# Mutating a nanobody against D-fructose-6-phosphate amidotransferase

A binder at this site on D-fructose-6-phosphate amidotransferase, from Alphaproteobacteria, faces a problem of mixed chemistry. Nonpolar side chains on a helix and neighbouring strands lie among charged residues and exposed backbone groups. Covering the nonpolar surface releases water favourably, but any polar group buried along the way needs a new partner. Everything said here about structure and binding comes from computed predictions rather than measurements.

The target sequence, which may be one domain of the protein, was: MVALRETFSLPTFRPWRRKQRNGPRSEHRRENVAAYIVVDSAVHDLESFKAYSERVGAVLEAHGGKPIAVAEPEHLEGQWFPSRVVILEFPDEEAARGWYNSSEYQEIIPLRQRAAEDGLVLVRGL

The starting nanobody was: QVQLVESGGGLVQPGGSLRLSCAASGSTLRVIRSGWYRQAPGKQRELVAHIKDDDNIYYADSVKGRFTISRDNAKNTVYLQMNSLKPEDTAVYYCNERYSAPGPGFGGGGVIVVSWGQGTQVTVSS

Co-folded model of the target and the binder:
Amino acid sequence: MVALRETFSLPTFRPWRRKQRNGPRSEHRRENVAAYIVVDSAVHDLESFKAYSERVGAVLEAHGGKPIAVAEPEHLEGQWFPSRVVILEFPDEEAARGWYNSSEYQEIIPLRQRAAEDGLVLVRGL
Amino acid sequence: QVQLVESGGGLVQPGGSLRLSCAASGSTLRVIRSGWYRQAPGKQRELVAHIKDDDNIYYADSVKGRFTISRDNAKNTVYLQMNSLKPEDTAVYYCNERYSAPGPGFGGGGVIVVSWGQGTQVTVSS
């Protein structure tokens, strides 16, 4: 790829065709694309969940992850009624997978799963 | 240790009515949402209605106009008045409550705790 980007006038809106390119600096792709872990978590055993919660923050931080949203979501439409949604941002997919698959995290997953009905998905950013 | 006990189910003819009750005991946590779900044989559990602590109410389209959810906070009881029952309403009905609890959540925002009842059968058949 490609074509050189436009001048400095406005950062929006250029038409775009085909793909561009490669070469020296085009790598803003992998290195700059955040990844997200989206969690729906409904705790049914608060005491057991506490054990997980006391350990997960340090493991998350060690892999570059940080929470960017934590809330009971507002229902807008459809049949999806999550209880509490957590969005964790990581620098890239490799960091997110590294966290999830790390021995430190895998050691505490049973604490979470025993205490909560939850699901996790990994989503690559744009 | 919240316990939710449903009652009021039974066998009725099409067009009939039932009133389900869900009595809660054993919790001092603030209830933020109470609701009714149902599960027919071979199908996934679906939300029927819920009522939030701000009195916002949701009904599934399939029951709107026929079912009414209400809550009596003094009795810790949630009701589902079901009128104009149809065979398609046949299911096990489950009470569900969600509570706000202080706890070790990300950002110190606390935890959403969920409890389910054991279910009560509603059968609509001639």

Residues are numbered sequentially along each chain, not by an antibody scheme. Each mutation was made in the parent, meaning the best design up to that point.

In the starting model, the nanobody's CDR3 made most of the contacts. Its Ile112 and Val114 formed backbone hydrogen bonds with target Val43, while Arg98 bonded to the backbone of target Phe81 and Pro82. Pro104, Phe106 and Val111 lay against the target's helix and nearby strands. Outside CDR3, Leu47 and Tyr58 rested on target Phe81, and Arg33 formed a salt bridge with target Glu72.

## Trial 1: G107L

The predicted effect of G107L on affinity was negligible. Gly107, in CDR3, had no consistent contact with the target, whereas leucine reached Pro67 on a target strand. Leucine and proline are compatible nonpolar partners, but this contact alone apparently added too little, and the parent was kept.

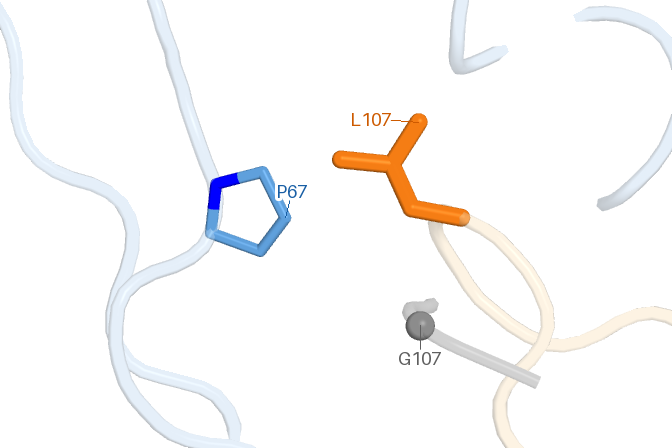
G107L beside target Pro67, with the old side chain in gray, the new one in orange and target residues in blue. Here and below, any dashes link polar atoms that lie close in one sampled model; the discussion ignores those that don't recur across predictions.

## Trial 2: A101T

Carrying A101T, the nanobody was predicted to bind no differently from the parent. Ala101 in CDR3 only grazed Leu46 on the target helix, and the larger threonine packed against it. The added surface was small and partly polar, which may explain the lack of benefit. Alanine stayed.

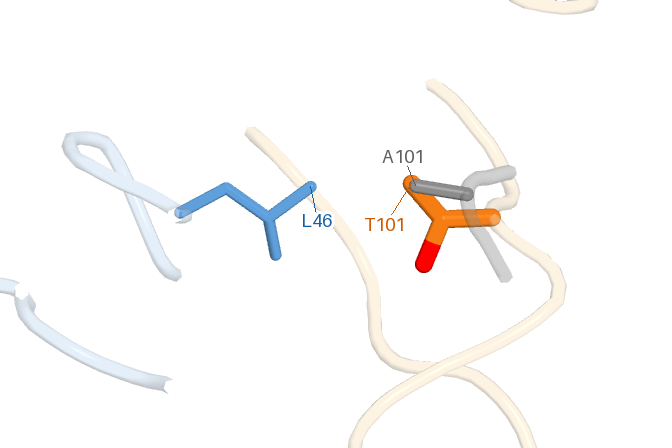
A101T and target Leu46.

## Trial 3: I112R

With I112R in place, modelled binding was weaker than the parent's. Ile112 in CDR3 had paired its backbone with target Val43 and laid its side chain on target Arg84. The mutant could not be placed reliably, so its contacts were unknown. A long, positive side chain plausibly fitted poorly beside another arginine, and the mutation was discarded.

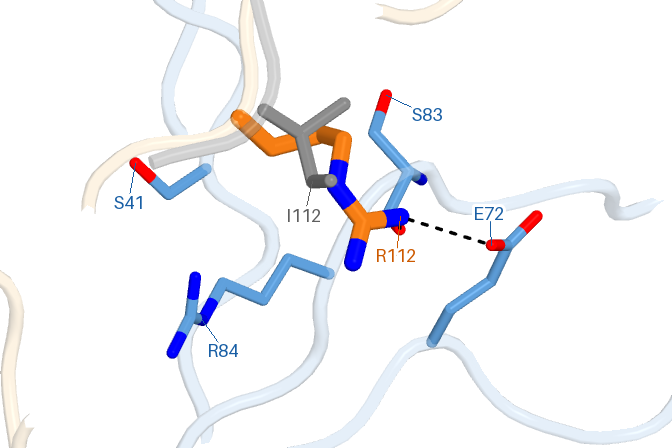
I112R with target Ser41, Glu72, Ser83 and Arg84.

## Trial 4: F106L

Under F106L, predicted affinity held steady. Phe106 in CDR3 lay among target Val56, Leu60, Pro67, Val86 and Leu88, a nonpolar patch between helix and strands. Leucine no longer reached Val86 or Leu88, and the nanobody's Arg33 also lost its salt bridge to Glu72. In this pose, a smaller hydrophobic residue evidently sufficed, but it offered no advantage, so phenylalanine remained.

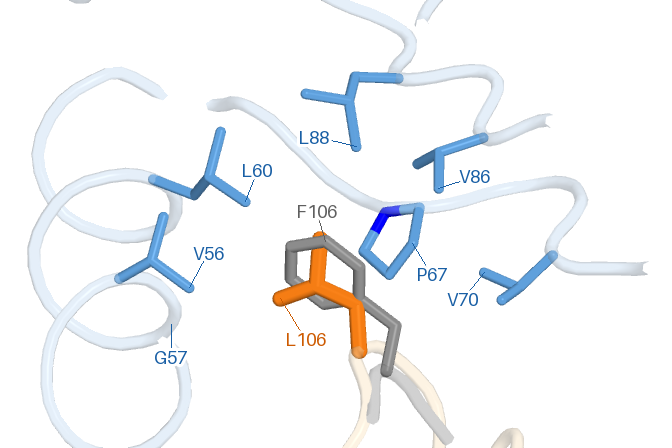
F106L amid target Val56, Gly57, Leu60, Pro67, Val70, Val86 and Leu88.

## Trial 5: G105S

When G105S was tried, binding held steady in the model. Gly105 in CDR3 had only brushed target Arg84, while serine formed a hydrogen bond to it. Meanwhile, the adjacent Phe106 lost contact with target Leu60. The gain and loss may have cancelled, and the parent was unchanged.

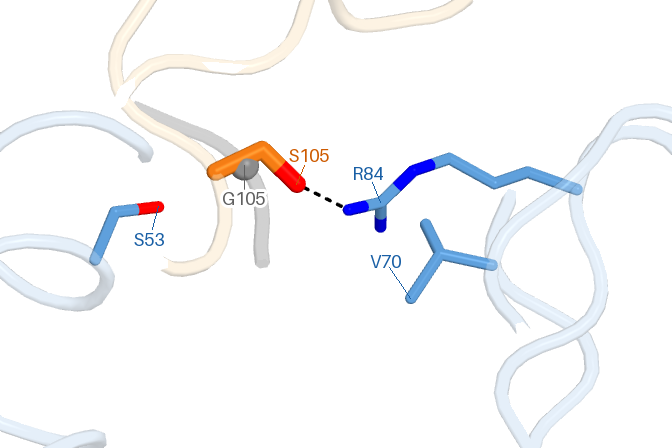
G105S with target Ser53, Val70 and Arg84, the old binder superimposed on the new pose.

## Trial 6: G103L

The predicted effect of G103L on affinity was beneficial. Gly103 in CDR3 had made no lasting contact, but leucine settled against Phe49, Lys50 and Ser53 on the target helix. The pose shifted: the nanobody's Pro104 left Lys50 and Ser53, and its Val111 left Leu46. Covering an aromatic ring and the hydrocarbon stretch of a lysine probably outweighed these losses. This mutant became the parent.

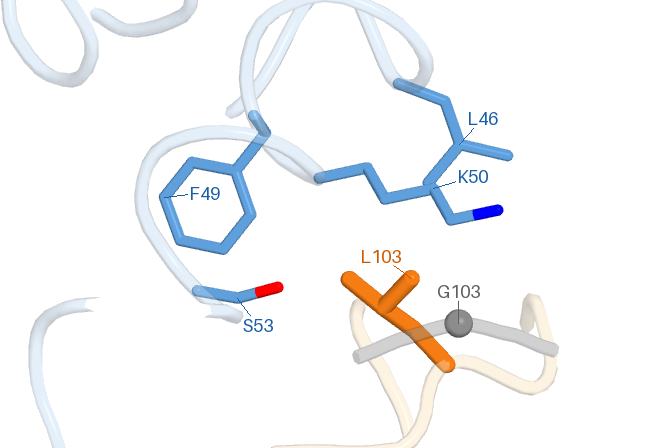
G103L with target Leu46, Phe49, Lys50 and Ser53.

## Trial 7: V114I

Carrying V114I, the nanobody was expected to bind more weakly than the parent. Val114, late in CDR3, now engaged the target only through backbone hydrogen bonding to Val43. Isoleucine preserved that pairing and added packing against target Ala42. These contacts did not explain the decline. Valine was retained.

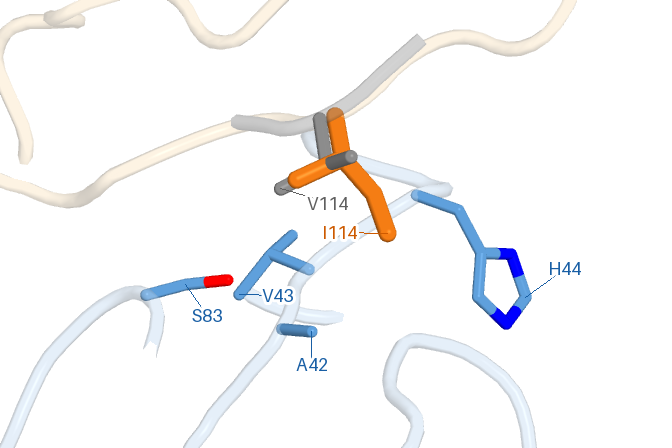
V114I with target Ala42, Val43, His44 and Ser83.

## Trial 8: Y58Q

With Y58Q in place, predicted binding was far weaker than the parent's. Tyr58 in CDR2 had packed against the rings of His75 and Phe81, both in target loop regions. With glutamine, no dependable pose emerged. A flexible, polar amide lacks the broad face of an aromatic ring, and its substitution probably removed an important support outside CDR3. Tyrosine was kept.

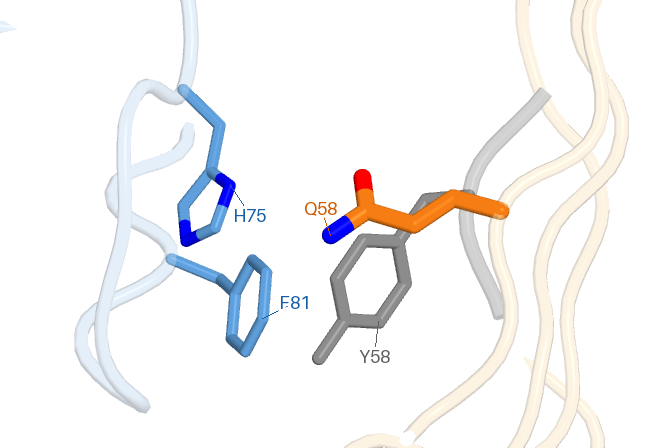
Y58Q with target His75 and Phe81.

## Trial 9: G107L

Under G107L, now made in the parent containing Leu103, predicted affinity went up. Gly107 had only skimmed target Pro67. Leucine packed on that proline and made a backbone hydrogen bond to target Arg84, while the nanobody's Val114 regained contact with Ala42.

The same mutation had been neutral in the starting design. The shift that accompanied Leu103 probably positioned the loop to use both the side chain and the backbone at 107. The double mutant became the parent.

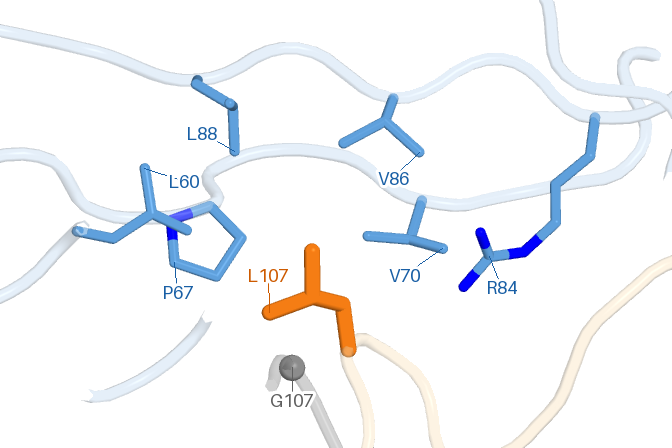
G107L with target Leu60, Pro67, Val70, Arg84, Val86 and Leu88.

## Trial 10: G110Y

When G110Y was tried, modelled binding rose. Gly110 in CDR3 already made a backbone hydrogen bond to target Arg84. Tyrosine preserved it, packed against target Val70 and hydrogen-bonded to the backbone of target Glu72. A nonpolar ring tipped with a hydroxyl seemed well matched to a spot where a valine lay beside an available backbone group. Tyr110 was carried forward with both leucines.

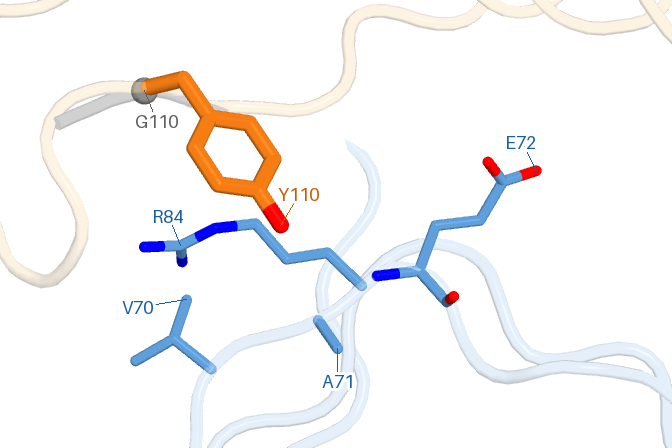
G110Y with target Val70, Ala71, Glu72 and Arg84.

## Trial 11: F106Y

No appreciable effect on affinity was predicted for F106Y. By this stage, Phe106 had exchanged most of its original partners and lay against target Phe49, Ser53, Val56 and Arg84. Tyrosine made the same contacts, suggesting that the ring did the work and the hydroxyl was merely tolerated. The parent kept phenylalanine.

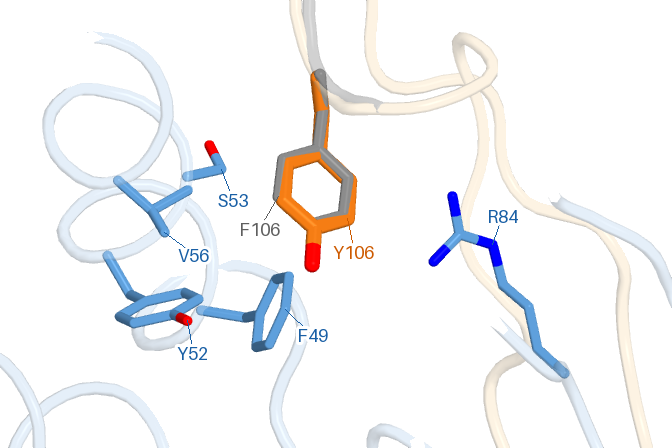
F106Y with target Phe49, Tyr52, Ser53, Val56 and Arg84.

## Trial 12: Y99S

Carrying Y99S, the nanobody was predicted to bind about as well as the parent. Neither tyrosine nor serine at this CDR3 position touched the target consistently. Removing a large ring therefore seemed to cost the interface nothing, even next to the bonded Arg98. The mutation was not adopted.

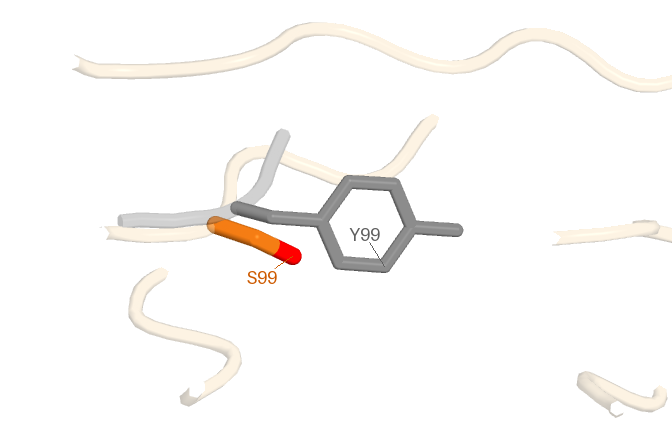
Y99S, with no target residue near enough to be drawn.

## Trial 13: I57T

With I57T in place, computed binding was about the same as the parent's. Ile57 in CDR2, unlike its neighbour Tyr58, had no persistent target contact, and threonine gained none. The added polarity presumably lay outside the interface. Isoleucine stayed.

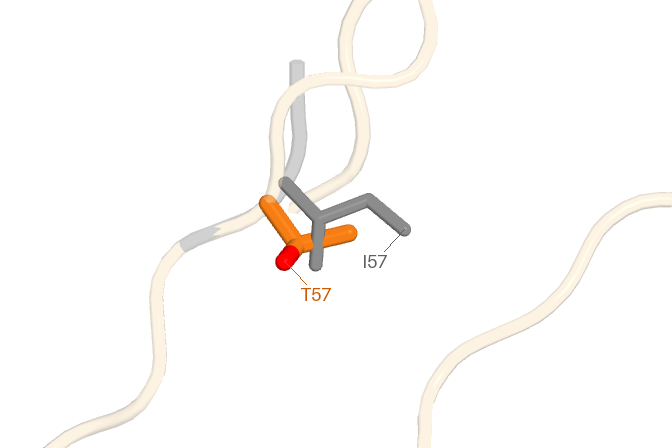
I57T, with no target residue within drawing range.

## Trial 14: I112F

Under I112F, predicted affinity fell sharply. In this parent, Ile112 packed on target Ser83 and Arg84 while pairing its backbone with Val43. Phenylalanine, like arginine earlier, left the pose uncertain. Since a nonpolar replacement also fared poorly, charge alone could not account for both results. More likely, the position favoured a compact, beta-branched residue suited to strand pairing, and Ile112 was retained.

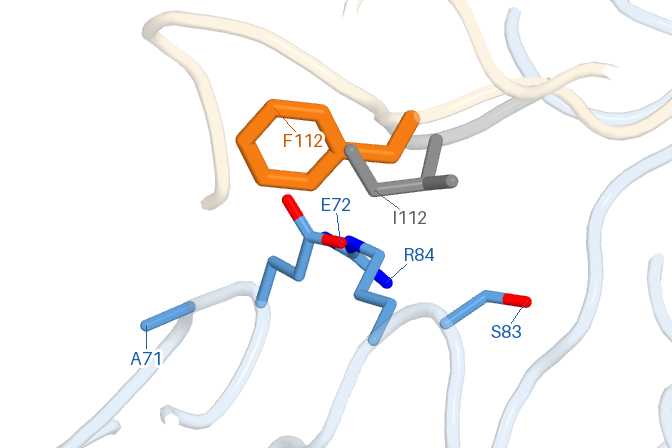
I112F with target Ala71, Glu72, Ser83 and Arg84.

## Trial 15: Y110D

When Y110D was tried, binding dropped in the model. Aspartate kept the backbone hydrogen bond to target Arg84 but lost tyrosine's contacts with Val70 and Glu72. Elsewhere, the nanobody's His50 lost its packing on Phe81, Phe106 its packing on Arg84, and Leu107 its backbone bond to Arg84. The short carboxylate formed no salt bridge with that arginine and may have been repelled by Glu72. Tyrosine remained.

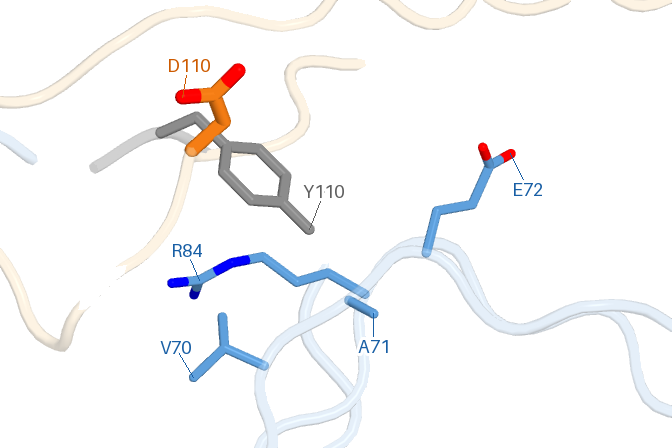
Y110D with target Val70, Ala71, Glu72 and Arg84.

## Trial 16: F106L

The predicted effect of F106L in the current parent was detrimental. Leucine retained phenylalanine's contacts with target Phe49 and Ser53 but did not reach Val56 or Arg84. This mutation had been tolerated in the original nonpolar patch, whereas the new surroundings apparently required the span of a ring. It was not carried forward.

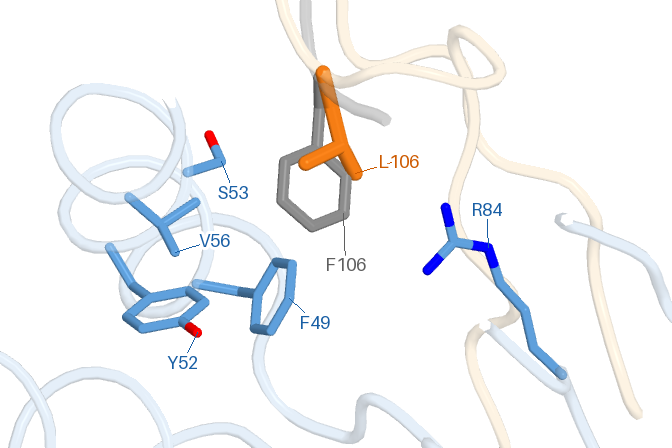
F106L with target Phe49, Tyr52, Ser53, Val56 and Arg84.

## Trial 17: F106N

Carrying F106N, the nanobody was predicted to be a weaker binder than the parent. Asparagine touched only target Ser53, giving up Phe49, Val56 and Arg84. Its small, polar side chain probably could not cover the surface that either aromatic residue had spanned. Phenylalanine was kept.

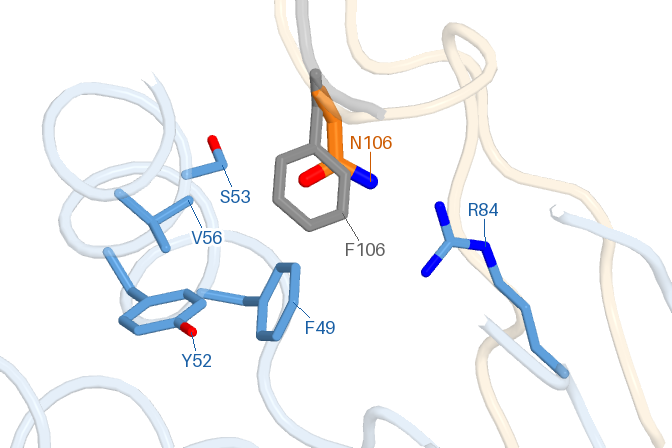
F106N with target Phe49, Tyr52, Ser53, Val56 and Arg84.

## The resulting design

The best design combined G103L, G107L and G110Y, each replacing a CDR3 glycine. It was predicted to bind far better than the starting nanobody, and its interface was modelled with confidence.

Its sequence was: QVQLVESGGGLVQPGGSLRLSCAASGSTLRVIRSGWYRQAPGKQRELVAHIKDDDNIYYADSVKGRFTISRDNAKNTVYLQMNSLKPEDTAVYYCNERYSAPLPGFLGGYVIVVSWGQGTQVTVSS

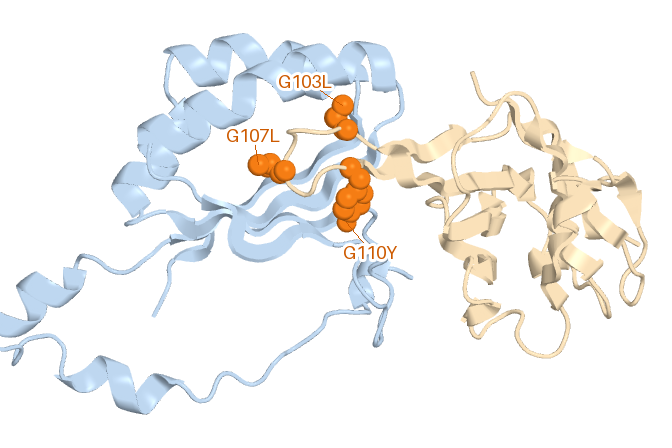
The final complex, with the target in pale blue, the nanobody in pale orange and the side chains that differ from the start as orange spheres.

## What the target wants from a binder

The predictions favoured a CDR3 that covered nonpolar surface while keeping its backbone hydrogen bonds. Leucine at 103 suited the target helix around Phe49 and Lys50. With that leucine present, another at 107 helped, ultimately lying on target Leu60 and Pro67. In this arrangement, position 106 preferred an aromatic ring, either phenylalanine or tyrosine, and tyrosine at 110 served both target Val70 and the Glu72 backbone.

The models also favoured preserving the original supports: Ile112 and Val114 paired with target Val43, and Tyr58 against target His75 and Phe81. Arg98 remained bonded to the target backbone, although it was never varied.

Changes to avoid, by these predictions, were arginine or phenylalanine at 112, isoleucine at 114, glutamine at 58, aspartate at 110 and, in the final pose, leucine or asparagine at 106. The substitutions tried at 57, 99, 101 and 105 made little difference. An added contact did not guarantee better predicted binding, and the value of a side chain depended on where the rest of the loop placed it.